# Annotated mutations in a minibinder for a Yersinia response regulator

The target is a putative two-component response regulator from Yersinia.

Target sequence: MCNTLVMVVDEHPLIRSAVTALIKRKGEQTLDTGCHLKAIKLITAYKPDLIILEILKQEGLALDFVKKIKAISPRSKILIFSSLRSVIFIRKCLAAGVQGYVNKRESLDNLEGVIDAVLSGHCCFPDIDLSNDTSAMLLM

Starting binder, an 89-residue minibinder: MEDEIKKLLEKKRRKALIKQLRKEAKKIKDKKERKRRKKEVKELDKVLIEAAKRGIDDIEEINKINRKKDLHNLFVRFIVLYEILEEEQ

The predicted pose of the binder on its target:
Amino acid sequence: MCNTLVMVVDEHPLIRSAVTALIKRKGEQTLDTGCHLKAIKLITAYKPDLIILEILKQEGLALDFVKKIKAISPRSKILIFSSLRSVIFIRKCLAAGVQGYVNKRESLDNLEGVIDAVLSGHCCFPDIDLSNDTSAMLLM
Amino acid sequence: MEDEIKKLLEKKRRKALIKQLRKEAKKIKDKKERKRRKKEVKELDKVLIEAAKRGIDDIEEINKINRKKDLHNLFVRFIVLYEILEEEQ
């Protein structure tokens, strides 16, 4: 019996539908919404195992939303799925207890693989600590 | 939603997005992975052409077209690229 519940919060209907279809193909249960206020209600009620979250353009509001989710459902894993490329913001997400970050603009990301890794207990972030070969994708 | 799927499948836009996916595939360093991704892009192009011909307006129906190949990850990437381009207009 598959009991994993994955929630998608993304205002883009096509992205939300495509990601939901990917999750359903894996046999996981899904919830989705384009509305952050409705997301809070759903997270409170269902305590999803993983929340795939498109973030607000304002980094301060986005961090507050993440912190609110963690206060309501501290066991819910959070995977940020965002076009935002700020190294500082990514570090703040890590510090706030986010388990993964996928940049929508990077062609090398495998969203399904990241979802699997996060659900298995791994953290998945772009390499942001070094000016070595592996960090060039974020800093170039 | 149905209007966005129509836009997604529009010939000019679809060809531009497939071209971008081909460009991304060429940048993959691992030879085996590069070959696999190039083949997947070719198959996704065929799926999207068929969906456009049939007037399909539902993501899950598009995903059902080529059952031999699992294209879900690549289709998510295609849709993400679409949304990025729409934001930049």

All structures here are computed, and every verdict on binding is a prediction from a modelled interface rather than a measurement.

## Trial 1: Asn73→Tyr/Leu85→Tyr

Asn73→Tyr/Leu85→Tyr is a large predicted loss for binding. Both sit in the binder's helix 5, where Asn73 hydrogen-bonds to target Asn110 and Glu112, while Leu85 has no consistent contact. The variant cannot be placed reliably on the target, so any crowding by the tyrosines is conjecture. The starting design stays.

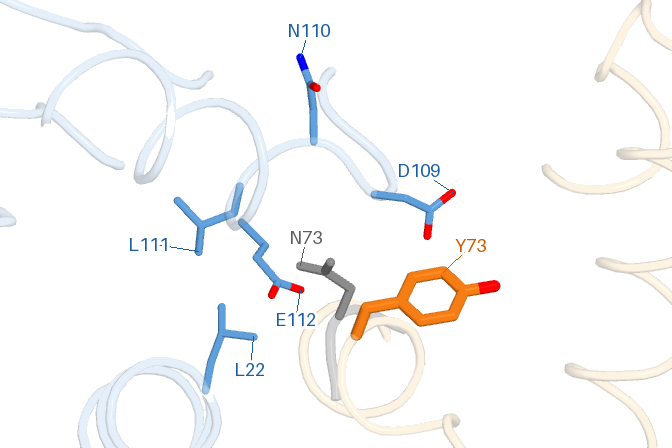
Asn73→Tyr near target Asn110 and Glu112, with the old side chain gray, the new one orange and target residues blue. These views use one predicted model apiece and draw its polar contacts as dashes; the text follows the consensus of the predictions, so the two can differ.

## Trial 2: Glu4→His/Glu88→Ile

The Glu4→His/Glu88→Ile variant shows reduced predicted binding. In helix 1, histidine touches target Leu14 just as glutamate did. In helix 5, uncharged isoleucine gives up Glu88's salt bridge to target Arg105, a plausible cost, though binder Glu60 also loses its bridge to target Lys24. Neither mutation is kept.

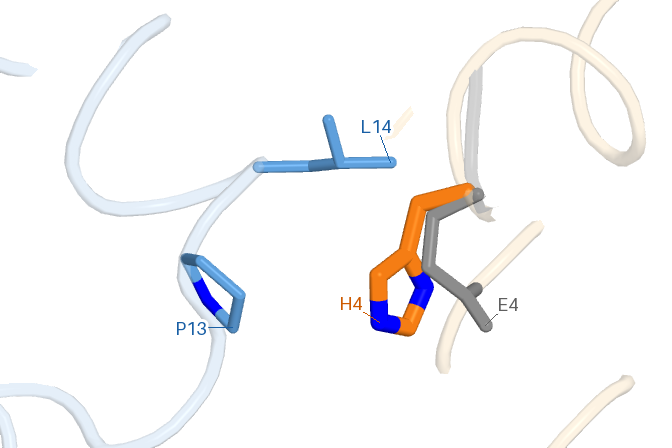
Glu4→His beside target Pro13 and Leu14, with the old binder laid onto the new pose.

## Trial 3: Glu83→Phe/Glu87→Tyr

In a word, the prediction for Glu83→Phe/Glu87→Tyr is worse. Phe83, in helix 5, keeps target His12 and Ile15 as neighbors and adds Leu56. One turn along, Tyr87 touches target His12 without Glu87's hydrogen bond. Extra nonpolar contact may not repay the lost polar pairing, and the pair is dropped.

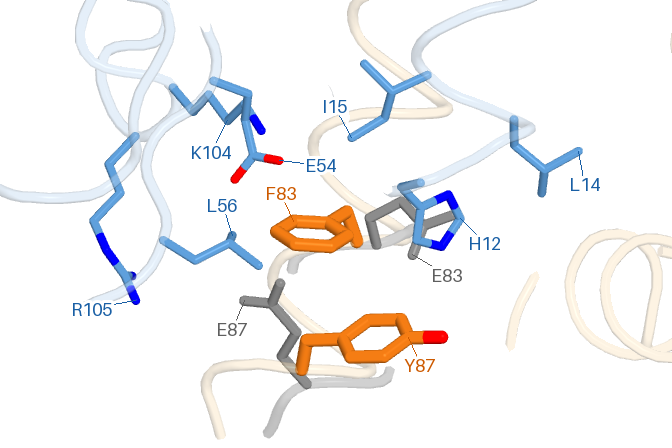
Glu83→Phe/Glu87→Tyr with target His12, Ile15 and Leu56.

## Trial 4: Asp70→Glu/Asn73→Arg

Taken together, Asp70→Glu/Asn73→Arg appears to strongly disfavor binding in the model. Asp70, in the loop before helix 5, forms a salt bridge with target Arg25 that glutamate fails to reproduce despite its identical charge. Arg73 merely rests against target Glu112, without asparagine's hydrogen bonds. Geometry seems to matter as well as charge, and the starting design stays.

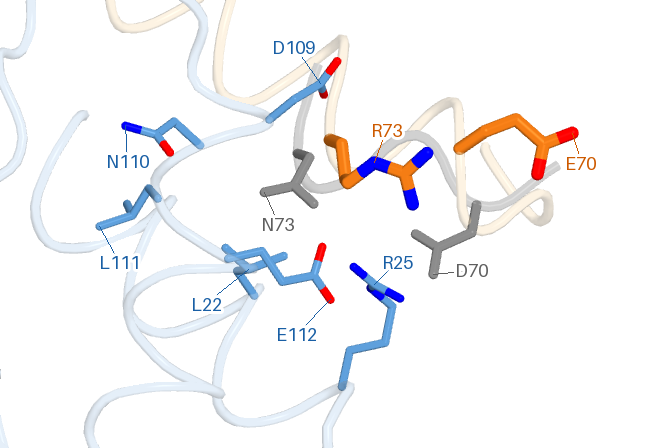
Asp70→Glu/Asn73→Arg near target Arg25, Asn110 and Glu112.

## Trial 5: Glu4→Gly/Glu24→Phe

Glu4→Gly/Glu24→Phe is a heavy loss for predicted binding. Glu4 lies against target Leu14, and Glu24, in helix 2, against target Ser107. Glycine removes a side chain and tends to destabilize helices, but with no trustworthy model of this complex, the cause remains open. Both mutations are discarded.

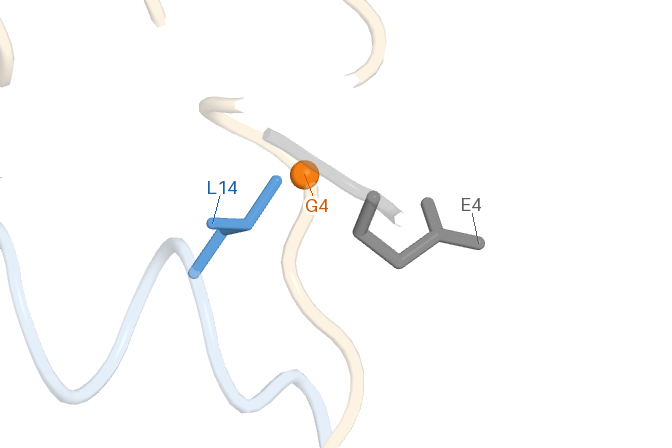
Glu4→Gly beside target Leu14, with the variant laid onto the earlier design's pose.

## Trial 6: Glu24→Trp/Asn73→Val

The Glu24→Trp/Asn73→Val variant shows sharply reduced predicted binding. Position 24 trades target Ser107 for Asp109. Val73 loses asparagine's hydrogen bonds and only grazes target Leu22, Leu108, Asp109 and Glu112. Valine may be too short to offer much in exchange, though tryptophan could share the blame. Neither is kept.

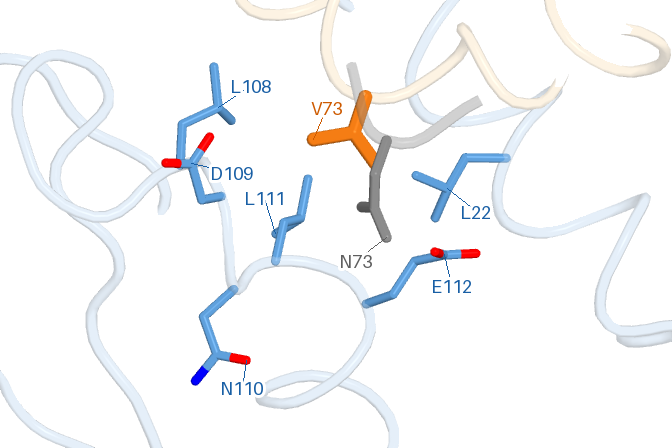
Asn73→Val among target Leu22, Leu108, Asp109 and Glu112.

## Trial 7: Asn63→Phe/Glu83→Gln

The one-word prediction for Asn63→Phe/Glu83→Gln is better. In helix 4, Phe63 settles against target Ala21, which asparagine only brushed. Gln83 retains target His12 and Ile15 and adds a hydrogen bond to Lys104. A ring covering a small nonpolar residue and an amide finding a partner could both help, even though binder Asp70 loses target Arg25. This becomes the best design so far.

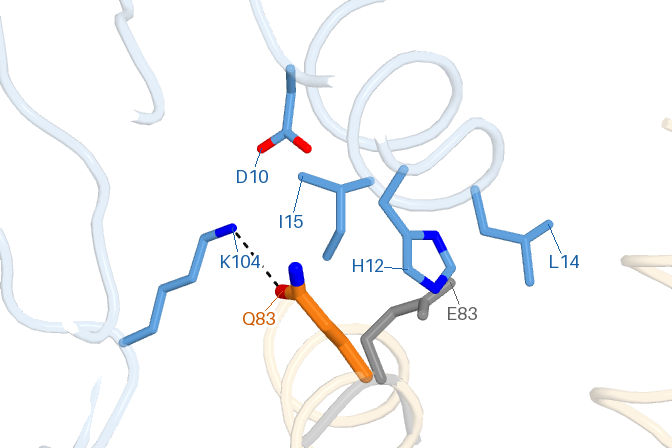
Glu83→Gln with target His12, Ile15 and Lys104.

## Trial 8: Lys69→Trp/Val76→Met

As a pair, Lys69→Trp/Val76→Met appears to weigh heavily against binding in the model. Lys69, in the loop before helix 5, touches target Arg25 and Glu112, whereas tryptophan finds no regular partner. Within that helix, Met76 reaches beyond target Ala18 to Val19 and Leu108, but binder Asn73 and Arg77 each lose a hydrogen bond. The longer side chain may disturb the helix's seating. The trial 7 design stays.

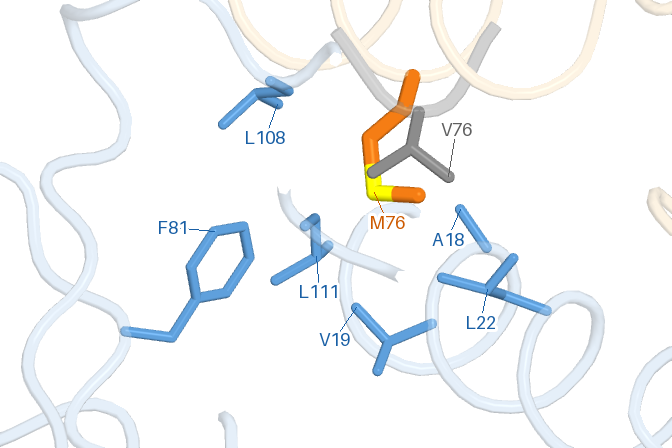
Val76→Met with target Ala18, Val19 and Leu108.

## Trial 9: Ile59→Met/Asn73→Asp

Ile59→Met/Asn73→Asp is predicted to be roughly binding-neutral. Met59, in helix 4, covers target Ser17 and Ala18 as isoleucine did. Asp73, shaped much like asparagine, hydrogen-bonds to the backbone of target Leu111 and Glu112 but brings a negative charge close to that glutamate. These effects may cancel, and the pair is not carried forward.

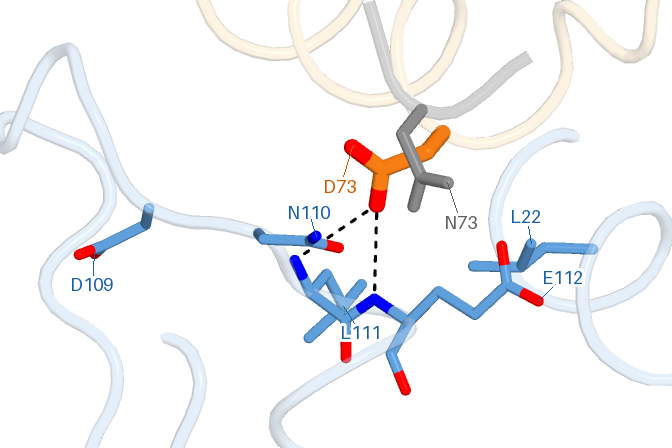
Asn73→Asp with target Asn110, Leu111 and Glu112.

## Trial 10: Arg37→Lys/Glu88→Ile

The Arg37→Lys/Glu88→Ile variant shows weaker predicted binding. Arg37, in helix 3, forms a salt bridge with target Asp109, while lysine touches Leu108 instead. Ile88 again forfeits the bridge to target Arg105. Both variants carrying Ile88 fare worse, which casts suspicion on it without isolating it. The best design so far is unchanged.

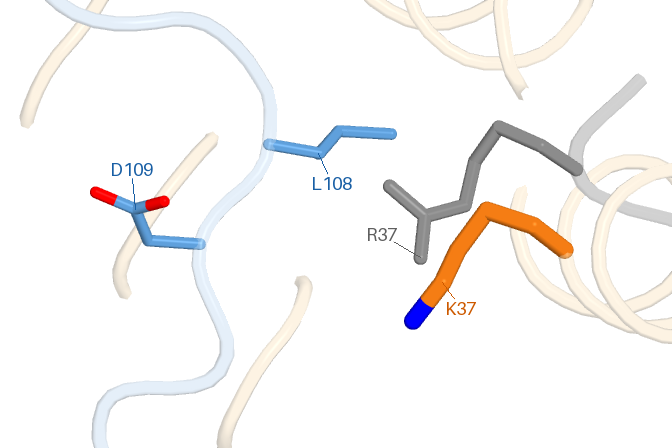
Arg37→Lys near target Leu108 and Asp109.

## Trial 11: Leu8→Met/Glu87→Ile

Summed up briefly, Leu8→Met/Glu87→Ile is predicted to be much worse. Met8 preserves helix 1's contact with target Leu14. Glu87 by now forms a salt bridge with target Arg105, which isoleucine hardly reaches. That lost charge pair is the likelier explanation, and both mutations are dropped.

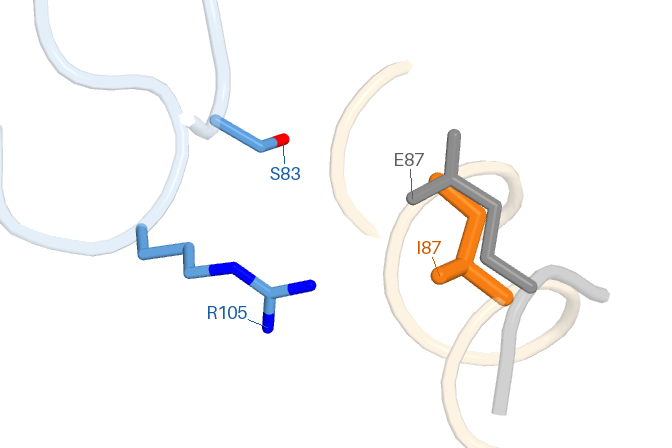
Glu87→Ile near target Ser83 and Arg105.

## Trial 12: Asn73→Leu/Ile79→Val

Taken together, Asn73→Leu/Ile79→Val appears to favor binding in the model. Leu73 exchanges hydrogen bonds to target Glu112 for contact with Asp109 and Leu111. Val79, also in helix 5, keeps target Leu14 and Ile15 and gains Ala18, while binder Asp70 recovers its bridge to target Arg25. Leucine offers a nonpolar version of asparagine's shape, and the smaller valine may let the helix sit more snugly. Both join Phe63 and Gln83 in the best design so far.

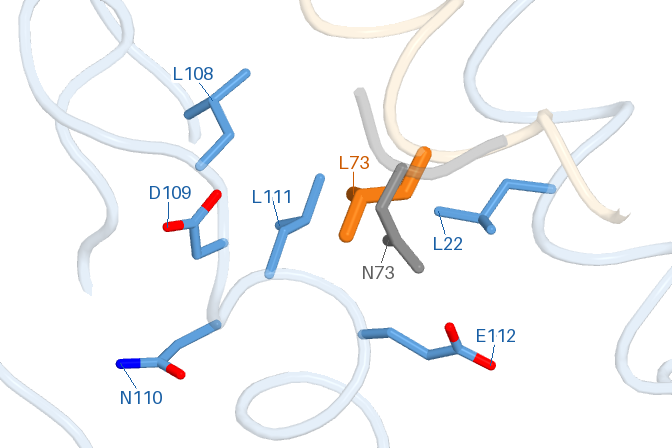
Asn73→Leu with target Asp109, Leu111 and Glu112.

## Trial 13: Val80→Ile/Gln83→His

Val80→Ile/Gln83→His is a predicted loss for binding. Ile80, in helix 5, meets the same target residues as valine: Ile15, Phe81, Lys104 and Leu108. His83 adds target Leu14 but lacks glutamine's hydrogen bond to Lys104, and binder Tyr82 and Glu86 lose target His12. A rigid ring may fit this polar spot poorly. The trial 12 design stays.

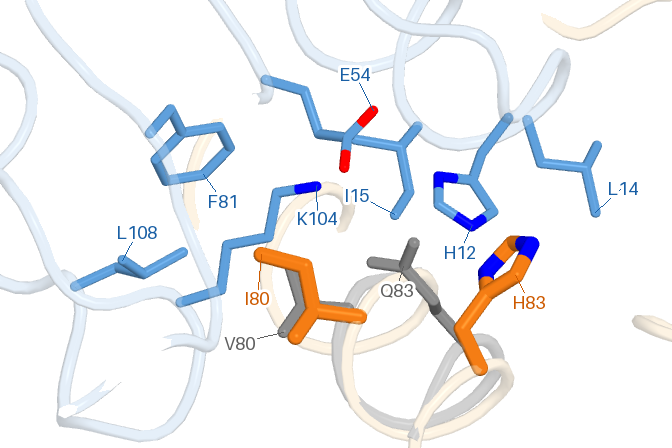
Val80→Ile/Gln83→His with target His12, Ile15, Phe81 and Lys104.

## Trial 14: Leu73→Phe/Phe75→Ile

The Leu73→Phe/Phe75→Ile variant shows greatly reduced predicted binding. Phe73 keeps target Asp109 but swaps Leu111 for Leu108. Nearby in helix 5, Ile75 loses the contact that phenylalanine made with target Ala18. The ring may be too bulky at 73 and needed for reach at 75. Neither mutation is kept.

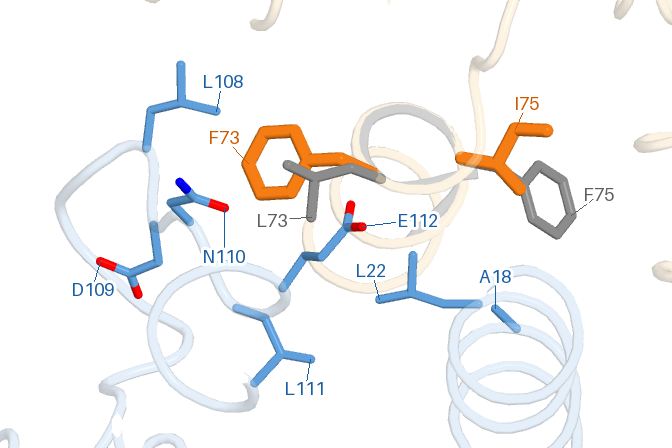
Leu73→Phe/Phe75→Ile near target Ala18, Leu108, Asp109 and Leu111.

## Trial 15: Val76→Ile/Ile84→Leu

In a word, Val76→Ile/Ile84→Leu is predicted to be neutral. Ile76 holds target Ala18, Val19 and Leu22 and extends to Phe81 and Leu111. Leu84, later in helix 5, lies against target Arg105 as isoleucine did. The added contacts may be offset as binder Leu73 loses target Asp109 and binder Val79 loses target Ala18. The best design so far stands.

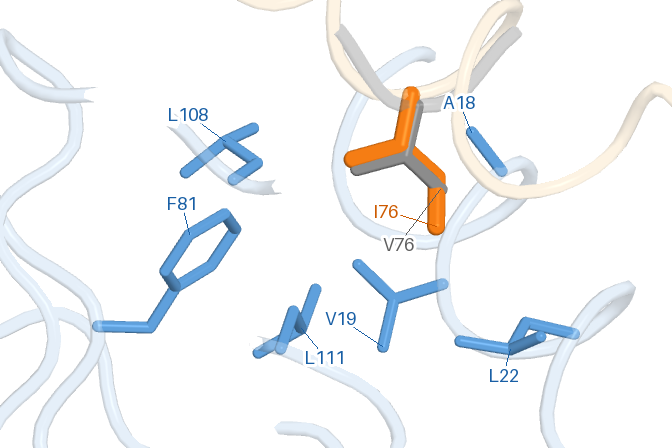
Val76→Ile among target Ala18, Val19, Leu22, Phe81 and Leu111.

## Trial 16: Val79→Met/Gln83→Val

In combination, Val79→Met/Gln83→Val appears to strongly disfavor binding in the model. Met79 still meets target Leu14, Ile15 and Ala18, but Val83 cannot hydrogen-bond to target Lys104. Binder Leu8, Phe75 and Val80 also lose contacts, suggesting that methionine's length may unsettle the surrounding fit. The pair is discarded.

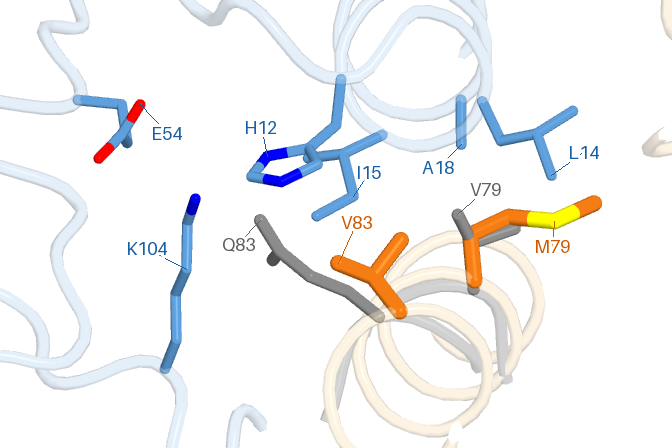
Val79→Met/Gln83→Val with target Leu14, Ile15, Ala18 and Lys104.

## Trial 17: Phe63→Asp/Val79→Ile

Phe63→Asp/Val79→Ile is a large predicted loss for binding. Asp63 scarcely reaches target Ala21, replacing a nonpolar cover with a charge. Restoring Ile79 loses target Ala18, and binder Phe75 loses it too. Ile79 served in earlier designs, so aspartate is a reasonable suspect, but the effects are not separated. Neither is kept.

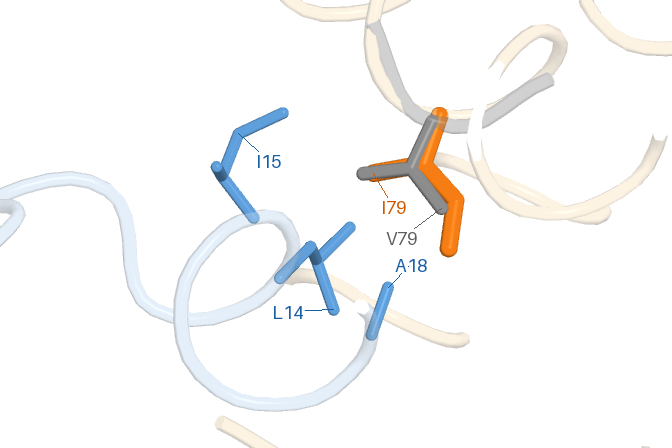
Val79→Ile with target Leu14, Ile15 and Ala18.

## The final design

The best design overall comes from trial 12 and carries Asn63→Phe/Asn73→Leu/Ile79→Val/Glu83→Gln. It is predicted to bind far better than the start, with a confidently modelled interface.

Final sequence: MEDEIKKLLEKKRRKALIKQLRKEAKKIKDKKERKRRKKEVKELDKVLIEAAKRGIDDIEEIFKINRKKDLHLLFVRFVVLYQILEEEQ

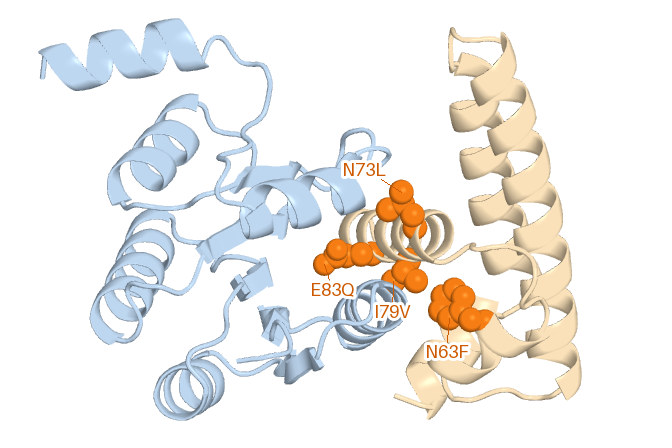
The whole final complex, with the target pale blue, the binder pale orange and side chains that differ from the start as orange spheres.

## What this target wants from a binder

The predictions favor a helix laid along the target's nonpolar Leu14, Ile15, Ala18, Val19 and Leu22, extending to Phe81 and Leu108. Binder helix 5 supplies compact side chains at 76, 79 and 80, with valine at each and isoleucine apparently tolerated at 76. Phenylalanines at binder 63 and 75 cover target Ala21 and Ala18. At binder 73, leucine features in the best design, and the similarly shaped asparagine and aspartate appear workable.

Around this core, the predictions favor specific polar partners: binder Gln83 for target Lys104, binder Arg77 for the backbone of target Lys104 and Glu106, and binder Arg37 for target Asp109. Acidic residues at binder 60, 70 and 87 meet target Lys24, Arg25 and Arg105, respectively.

The variants predicted to bind worse suggest avoiding aromatics, arginine or valine at binder 73, methionine at 76 or 79, rings or valine at 83, aspartate at 63, and nonpolar replacements for the glutamates at 87 and 88. Because every mutation was tried with a partner, each of these preferences remains an inference.